Scientist: The target is a DUF2917 domain-containing protein from Betaproteobacteria.

Target sequence: MHTIVERALAKNQLLVVPDADISLLCLEGELWLTRDGDSEDYILGPGQSFDARRGDRIVVQALRTSRLKLNA

Starting minibinder: MVERRLEIDIPNEEDVRYPRRVLNRLVLEGAEEALRRGLSEGDIELHVTLYYGGRPVDEFLVQAFSEDFKDRVERELRRALREAGR

Predicted starting complex, target first:
């Protein structure tokens, strides 16, 4: 079973990604994704995705008004 | 929805990534605590603005589940930035 959740984020809004296996897709805007303990940053524009795994500790910041999809 | 403001001076304009990472860690810890306590509602919208030389240089919107969490974010972020002194 999978769950699809769409979220809208205001510019500069932070979102904590749930602790699960999740595919995160940027639909609109621009997202700055970081994992705790990881020095690498990931920038997602429209159509770009990031595959999160259970155990990842991830925060996403909308660099501008954005929409994203979380598929778990 | 309750709105609160937090205004933070930073020592280096070009290094805004450090306060963001500190804030992100605090936000992650808060979300984990809220889950453990069954406090899944974030009813406080905390507006964090970073200033350098009296001018705003970055802004973050954080959902906080309590005033205690908001106060902890403020205290720990200020402490981390003061200790970095950079």
């Amino acid at each position: 079973m999978h769950t699809i959740v769409e979220r809208a984020l205001a510019k500069n809004q932070l979102l904590v990604v749930p602790d699960a296996d999740i595919s995160l897709l940027c639909l609109e805007g621009e997202l700055w994704l970081t994992r705790d303990g990881d020095s690498e940053d990931y920038i997602l524009g429209p159509g770009q995705s990031f595959d999160a795994r259970r155990g990842d500790r991830i925060v996403v910041q909308a660099l501008r008004t954005s929409r994203l999809k979380l598929n778990a | 929805m309750v709105e609160r403001r937090l205004e933070i001076d930073i020592p280096n304009e070009e290094d805004v990534r450090y306060p963001r990472r500190v804030l992100n860690r605090l936000v992650l810890e808060g979300a984990e605590e809220a889950l453990r306590r069954g406090l899944s509602e974030g009813d406080i919208e905390l507006h964090v603005t970073l200033y350098y030389g009296g001018r705003p240089v970055d802004e973050f919107l954080v959902q906080a589940f309590s005033e205690d969490f908001k106060d902890r974010v403020e205290r720990e972020l200020r402490r981390a930035l003061r200790e970095a002194g950079r």

All structures and effects on binding discussed here are inferred by computation, not measured.

The first step is R20->I in binder helix 1. The arginine lies against target W32 and Q61, hydrogen-bonding to Q61 and the W32 backbone. What does isoleucine do?

Colleague: The modelled interaction gets weaker, and no reliable bound arrangement emerges. Isoleucine cannot form those hydrogen bonds, and its branched shape may fit poorly. The starting sequence remains the working design.

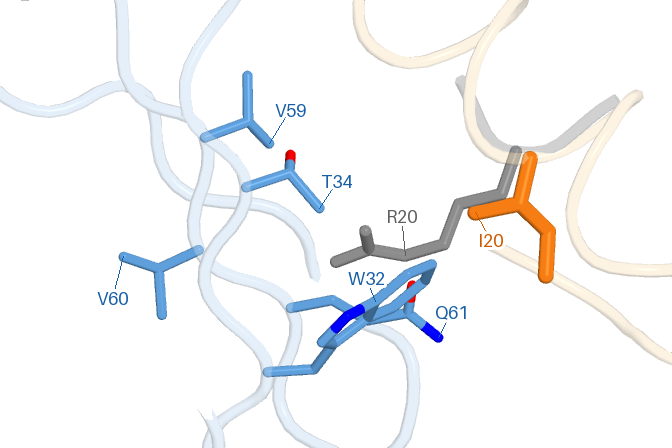
Binder R20->I near target W32, T34 and Q61, with the old side chain gray, the new one orange and target residues blue. Here and below, any dashes link polar atoms that lie close in one sampled model; some don't hold up in repeat predictions, and the text doesn't count them.

Scientist: What about E13->P, in a binder loop with no lasting target contact?

Colleague: It is predicted to be neutral and is not kept. Proline makes no stable contact either, which probably explains why so little changes.

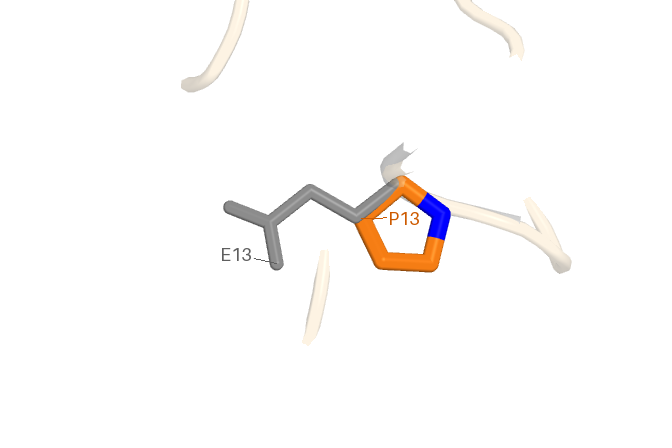
Binder E13->P, with no target residue close enough to draw.

Scientist: And R20->F, putting an aromatic ring where the arginine meets target W32 and Q61?

Colleague: That is a predicted loss, with the binder's placement uncertain. The rigid ring may give up the hydrogen bonds without finding useful packing in return.

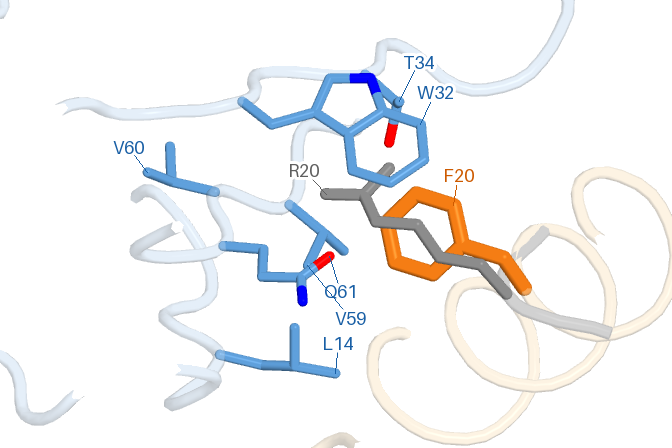
Binder R20->F beside target L14, W32 and Q61.

Scientist: Next come R20->E, R21->E and N24->A together. Alongside the R20 contacts, binder R21 forms a salt bridge with target D41 and hydrogen-bonds to the D38 and S39 backbones. Binder N24 bonds to target T34 and touches V59.

Colleague: The modelled interaction gets much weaker, leaving no well-defined complex. Two new negative charges near an acidic target loop plausibly cause repulsion, though the three mutations' effects cannot be separated.

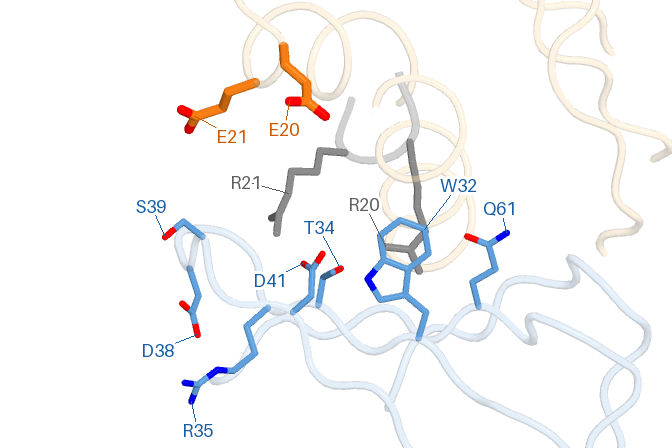
Binder R20->E and R21->E, laid onto the earlier design's pose, near target W32, D38, S39 and D41.

Scientist: How does R20->W fare, replacing the arginine against target W32 and Q61 with the largest side chain?

Colleague: It is expected to reduce affinity greatly. Its contacts cannot be assigned reliably, but the bulky indole may crowd the space between the helix and the target's strands.

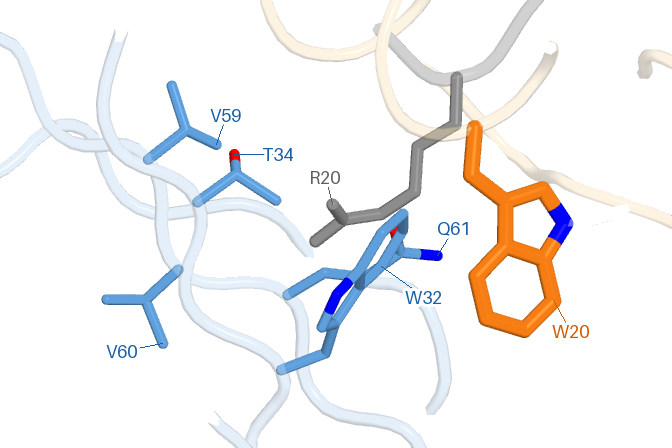
Binder R20->W among target W32, T34, V59 and Q61.

Scientist: Further along the helix, binder L28 rests on target V16, R57 and V59. What follows from L28->Q?

Colleague: A predicted loss, without a dependable docking geometry. The two valines offer a nonpolar surface that probably suits leucine better than an amide needing hydrogen-bond partners.

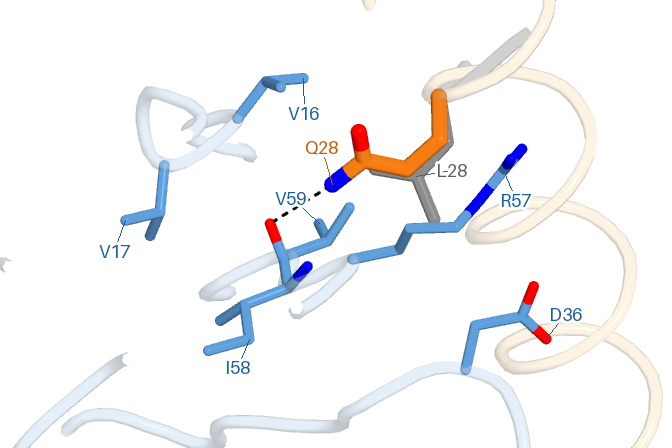
Binder L28->Q near target V16, R57 and V59.

Scientist: Now take R21->K, E29->K and V62->L. Binder R21 holds target D38, S39 and D41, while binder E29 only grazes target R57, and V62, in binder strand 3, just reaches target L14.

Colleague: Together they are predicted to be strongly deleterious, and the binding mode is unresolved. Lysine keeps arginine's charge but may not reproduce its spread of hydrogen bonds. Either of the other mutations could also contribute.

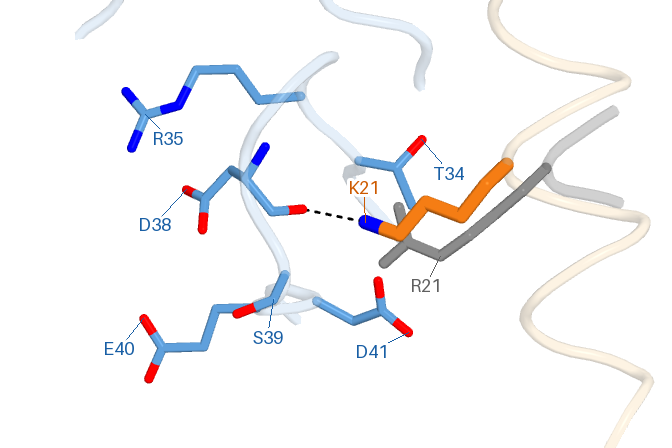
Binder R21->K beside target D38, S39 and D41.

Scientist: Suppose R20->G removes the side chain that touches target W32 and Q61 altogether?

Colleague: The predicted loss is large, with no trustworthy placement of the binder. Glycine leaves nothing to pack with, and its flexibility may also destabilize the helix.

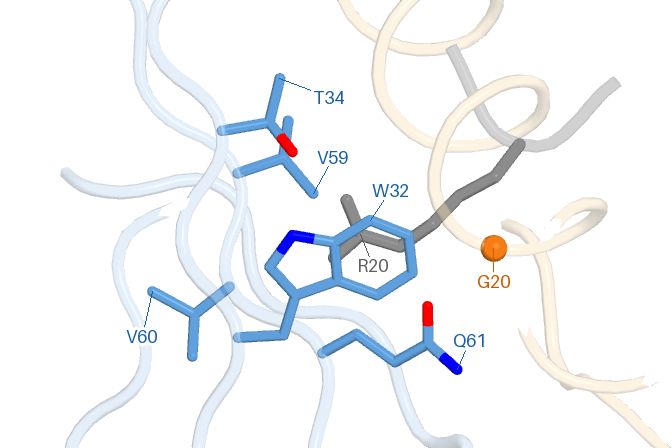
Binder R20->G near target W32, T34 and Q61.

Scientist: In binder strand 3, L61 pairs its backbone with those of target N12 and L14, and leans on N12 and Q13. What does L61->K do?

Colleague: The modelled interaction gets weaker, and the new contacts are uncertain. Lysine has the same backbone groups, so the cause is probably its flexible, charged side chain, which may support the strand pairing less well.

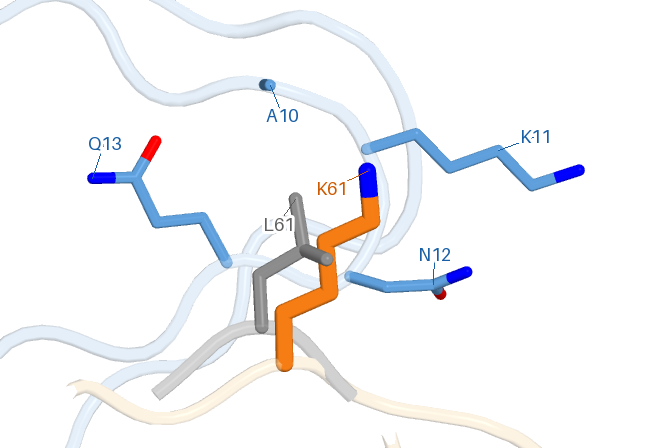
Binder L61->K beside target A10, K11, N12 and Q13.

Scientist: And L23->F, where the binder helix touches target L14?

Colleague: It is expected to reduce affinity, and yields no clear bound structure. Both side chains are hydrophobic, so size or shape is the likelier problem. The working design is still the starting sequence.

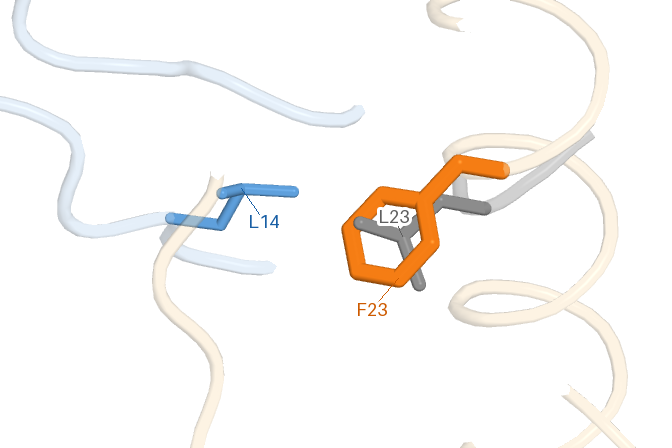
Binder L23->F next to target L14.

Scientist: D58->R reverses a charge in binder strand 3, where the aspartate only brushes target N12 and Q61. What happens?

Colleague: The modelled interaction gets stronger, and D58->R joins the working design. The arginine itself hardly reaches target W32. Elsewhere, binder V27 now meets target V16 and V59, and binder R20 bonds to the target V59 backbone. Binder R20 stops packing against target Q61, binder R21 loses its bond to the target S39 backbone, and binder R25 its salt bridge to target D36. The benefit may therefore be indirect, through a shift in how the helix sits.

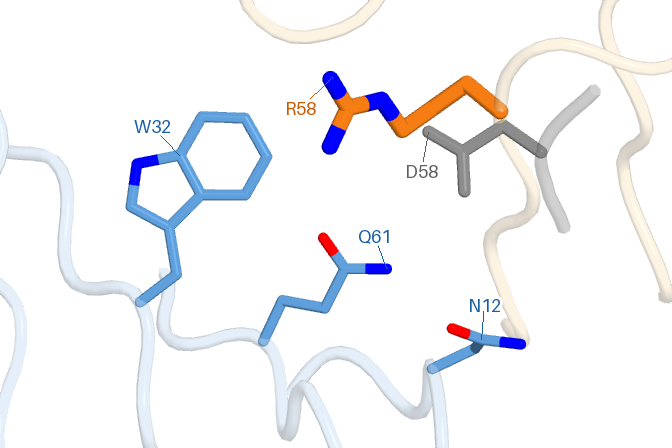
Binder D58->R near target N12, W32 and Q61.

Scientist: On that background, what about N24->E? The asparagine hydrogen-bonds to target T34 and lies against V59.

Colleague: A predicted gain, and it is carried forward. Glutamate keeps both contacts and adds a hydrogen bond to the target D36 backbone, while binder R20 gains packing against target T34. The longer reach may outweigh the cost of approaching the negative charge of D36.

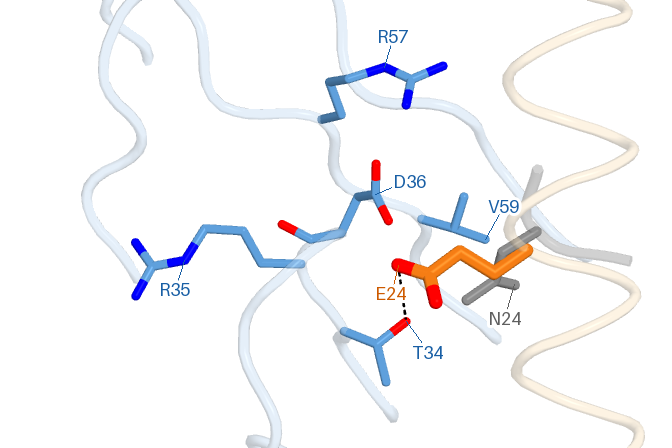
Binder N24->E beside target T34, D36 and V59.

Scientist: Binder R20 now rests on target W32 and T34, bonding to T34 and the W32 and V59 backbones. How does R20->M compare?

Colleague: It is predicted to be strongly deleterious. Methionine retains only the packing on W32, and binder E24 loses its bond to target D36. New contacts from binder R58 to target Q61 and binder F60 to target L14 apparently do not compensate for a long side chain that makes no hydrogen bonds.

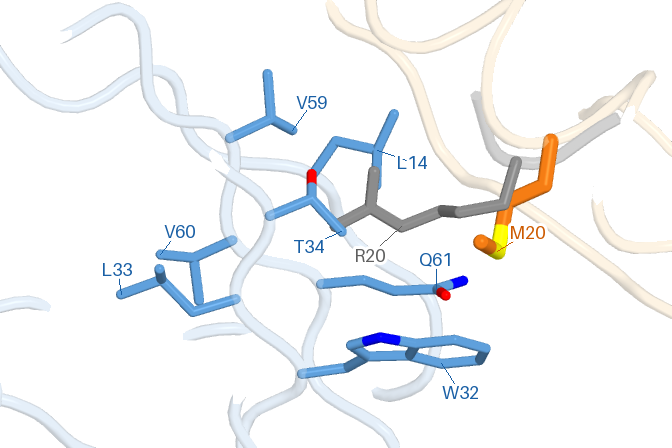
Binder R20->M among target W32, T34, V59 and Q61.

Scientist: The next step combines R20->T, E32->Y and E59->T. Binder R20 has those same contacts, and binder E32 forms a salt bridge with target R57. Binder E59 touches and hydrogen-bonds to target N12, while its backbone bonds to target Q61.

Colleague: The combination is a predicted loss. Binder T20 has no persistent partner, Y32 trades the salt bridge for packing against target R57, and T59 loses the hydrogen bond to target N12. Contacts elsewhere shift as they do with methionine. Lost polar interactions may be responsible, but no single mutation can be blamed.

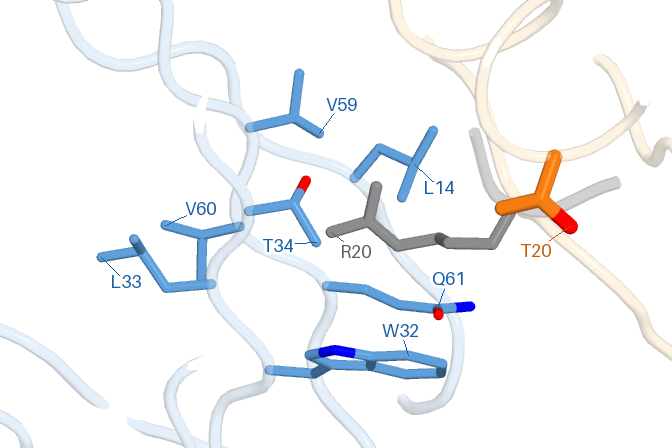
Binder R20->T near target W32, T34 and V59.

Scientist: What of F60->Q, in binder strand 3, where the ring lies against target Q61?

Colleague: The modelled interaction gets far weaker, with no convincing bound arrangement. That contact alone hardly explains so large an effect; the ring may also help hold the binder's strand in position.

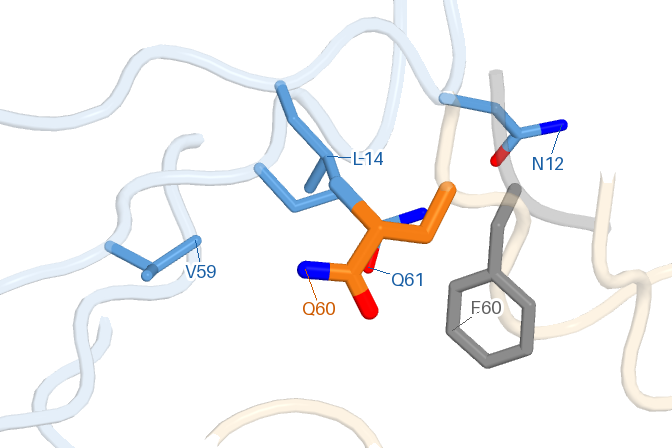
Binder F60->Q beside target N12, L14, V59 and Q61.

Scientist: Consider R20->A, E24->N and E59->D together. Beforehand, binder R20 bonds to target W32, T34 and V59, binder E24 to target T34 and D36, and binder E59 to target N12 and Q61.

Colleague: This is expected to enhance affinity greatly, and becomes the working design. Binder A20 sits against target W32, and the restored N24 touches target W32 and V59 while bonding to T34. Binder D59 still touches target N12 and bonds through its backbone to Q61. In addition, binder R21 reaches target W32, binder V27 meets target L14, and binder R58 hydrogen-bonds to target Q61.

So the arginine's hydrogen bonds are dispensable in this setting. Alanine is small and, unlike glycine or threonine, favors a helix, so it may let its neighbors settle closer. It never appears alone, however, so the credit belongs to the combination.

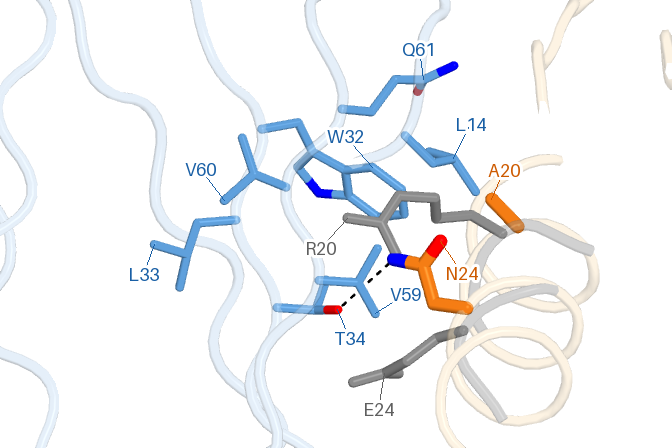
Binder E24->N and R20->A near target W32, T34, V59 and Q61.

Scientist: Binder R21 now lies across target W32, T34 and S39, bonds to the D38 backbone and pairs with D41. What does R21->H bring?

Colleague: A large predicted loss. Histidine only touches T34 and hydrogen-bonds to D41, and binder R17 stops packing against target D41. Shorter and mostly uncharged, histidine probably cannot span both the tryptophan and the acidic loop.

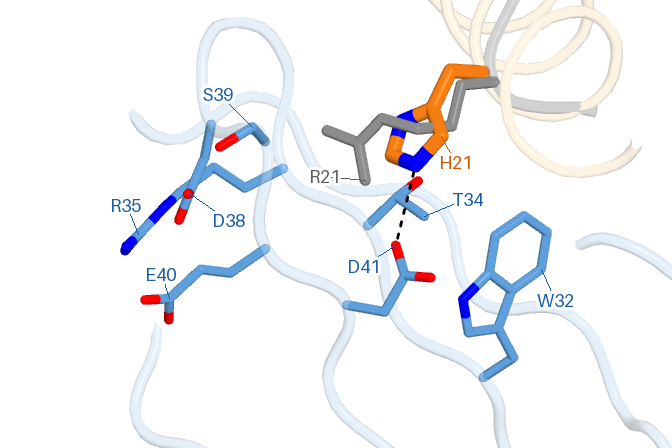
Binder R21->H beside target W32, T34, D38 and D41.

Scientist: And E32->R, reversing the charge of the binder helix residue that pairs with target R57?

Colleague: It is predicted to be deleterious. The new arginine touches target D19 and bonds to the D56 backbone, but sits near positively charged R57. Binder E29 takes up a salt bridge with R57, and binder L28 and F60 gain contacts with target V16 and L14, respectively. These seem insufficient to offset turning an attraction into a repulsion.

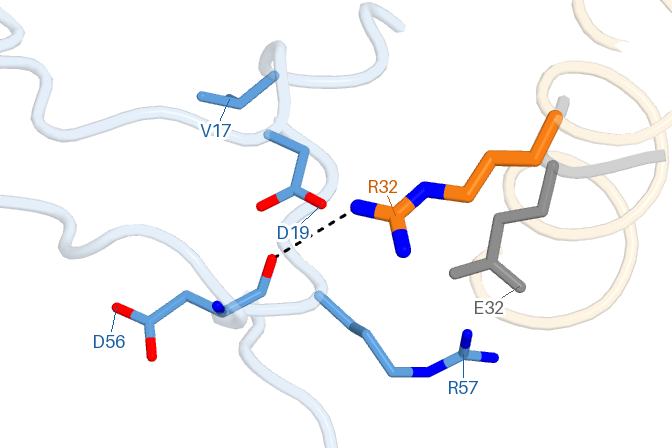
Binder E32->R near target D19, D56 and R57.

Scientist: Which design comes out best overall?

Colleague: The one carrying R20->A, D58->R and E59->D, with position 24 back at its original asparagine. It is a large predicted gain over the start, and its interface is modelled with confidence.

Final sequence: MVERRLEIDIPNEEDVRYPARVLNRLVLEGAEEALRRGLSEGDIELHVTLYYGGRPVRDFLVQAFSEDFKDRVERELRRALREAGR

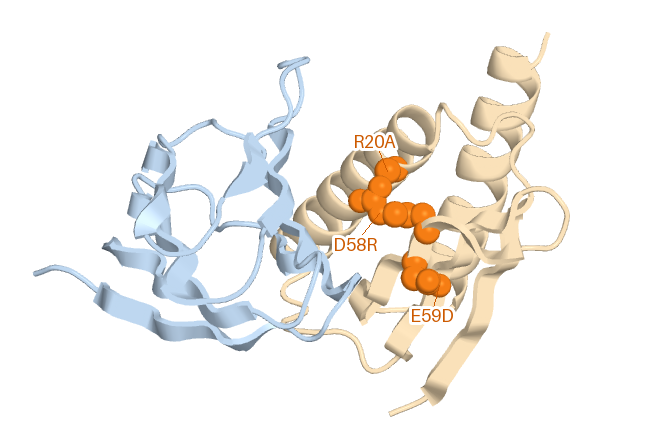
The whole final complex, with the target pale blue, the binder pale orange and side chains that differ from the start as orange spheres.

Scientist: What does this target want from a binder, then?

Colleague: The predictions favor a helix lying across the target's strands, with a binder strand paired alongside. On the helix, they favor arginines at 17 and 21 facing target D41 and its loop, and glutamate at 32 opposite target R57. Position 24 suits a hydrogen-bond partner for target T34, either asparagine or glutamate depending on its neighbors. Aliphatic side chains at 23, 27, 28 and 31 suit the patch around target L14, V16 and V59. At 20, the best design places alanine against target W32, in company with binder N24 and D59.

On the strand, the predictions favor R58 and aromatic F60 by target Q61, and L61 where the backbone pairs with target N12 and L14. They argue against large hydrophobic residues or glycine at binder position 20, histidine at 21, phenylalanine at 23, glutamine at 28 or 60, arginine at 32 and lysine at 61.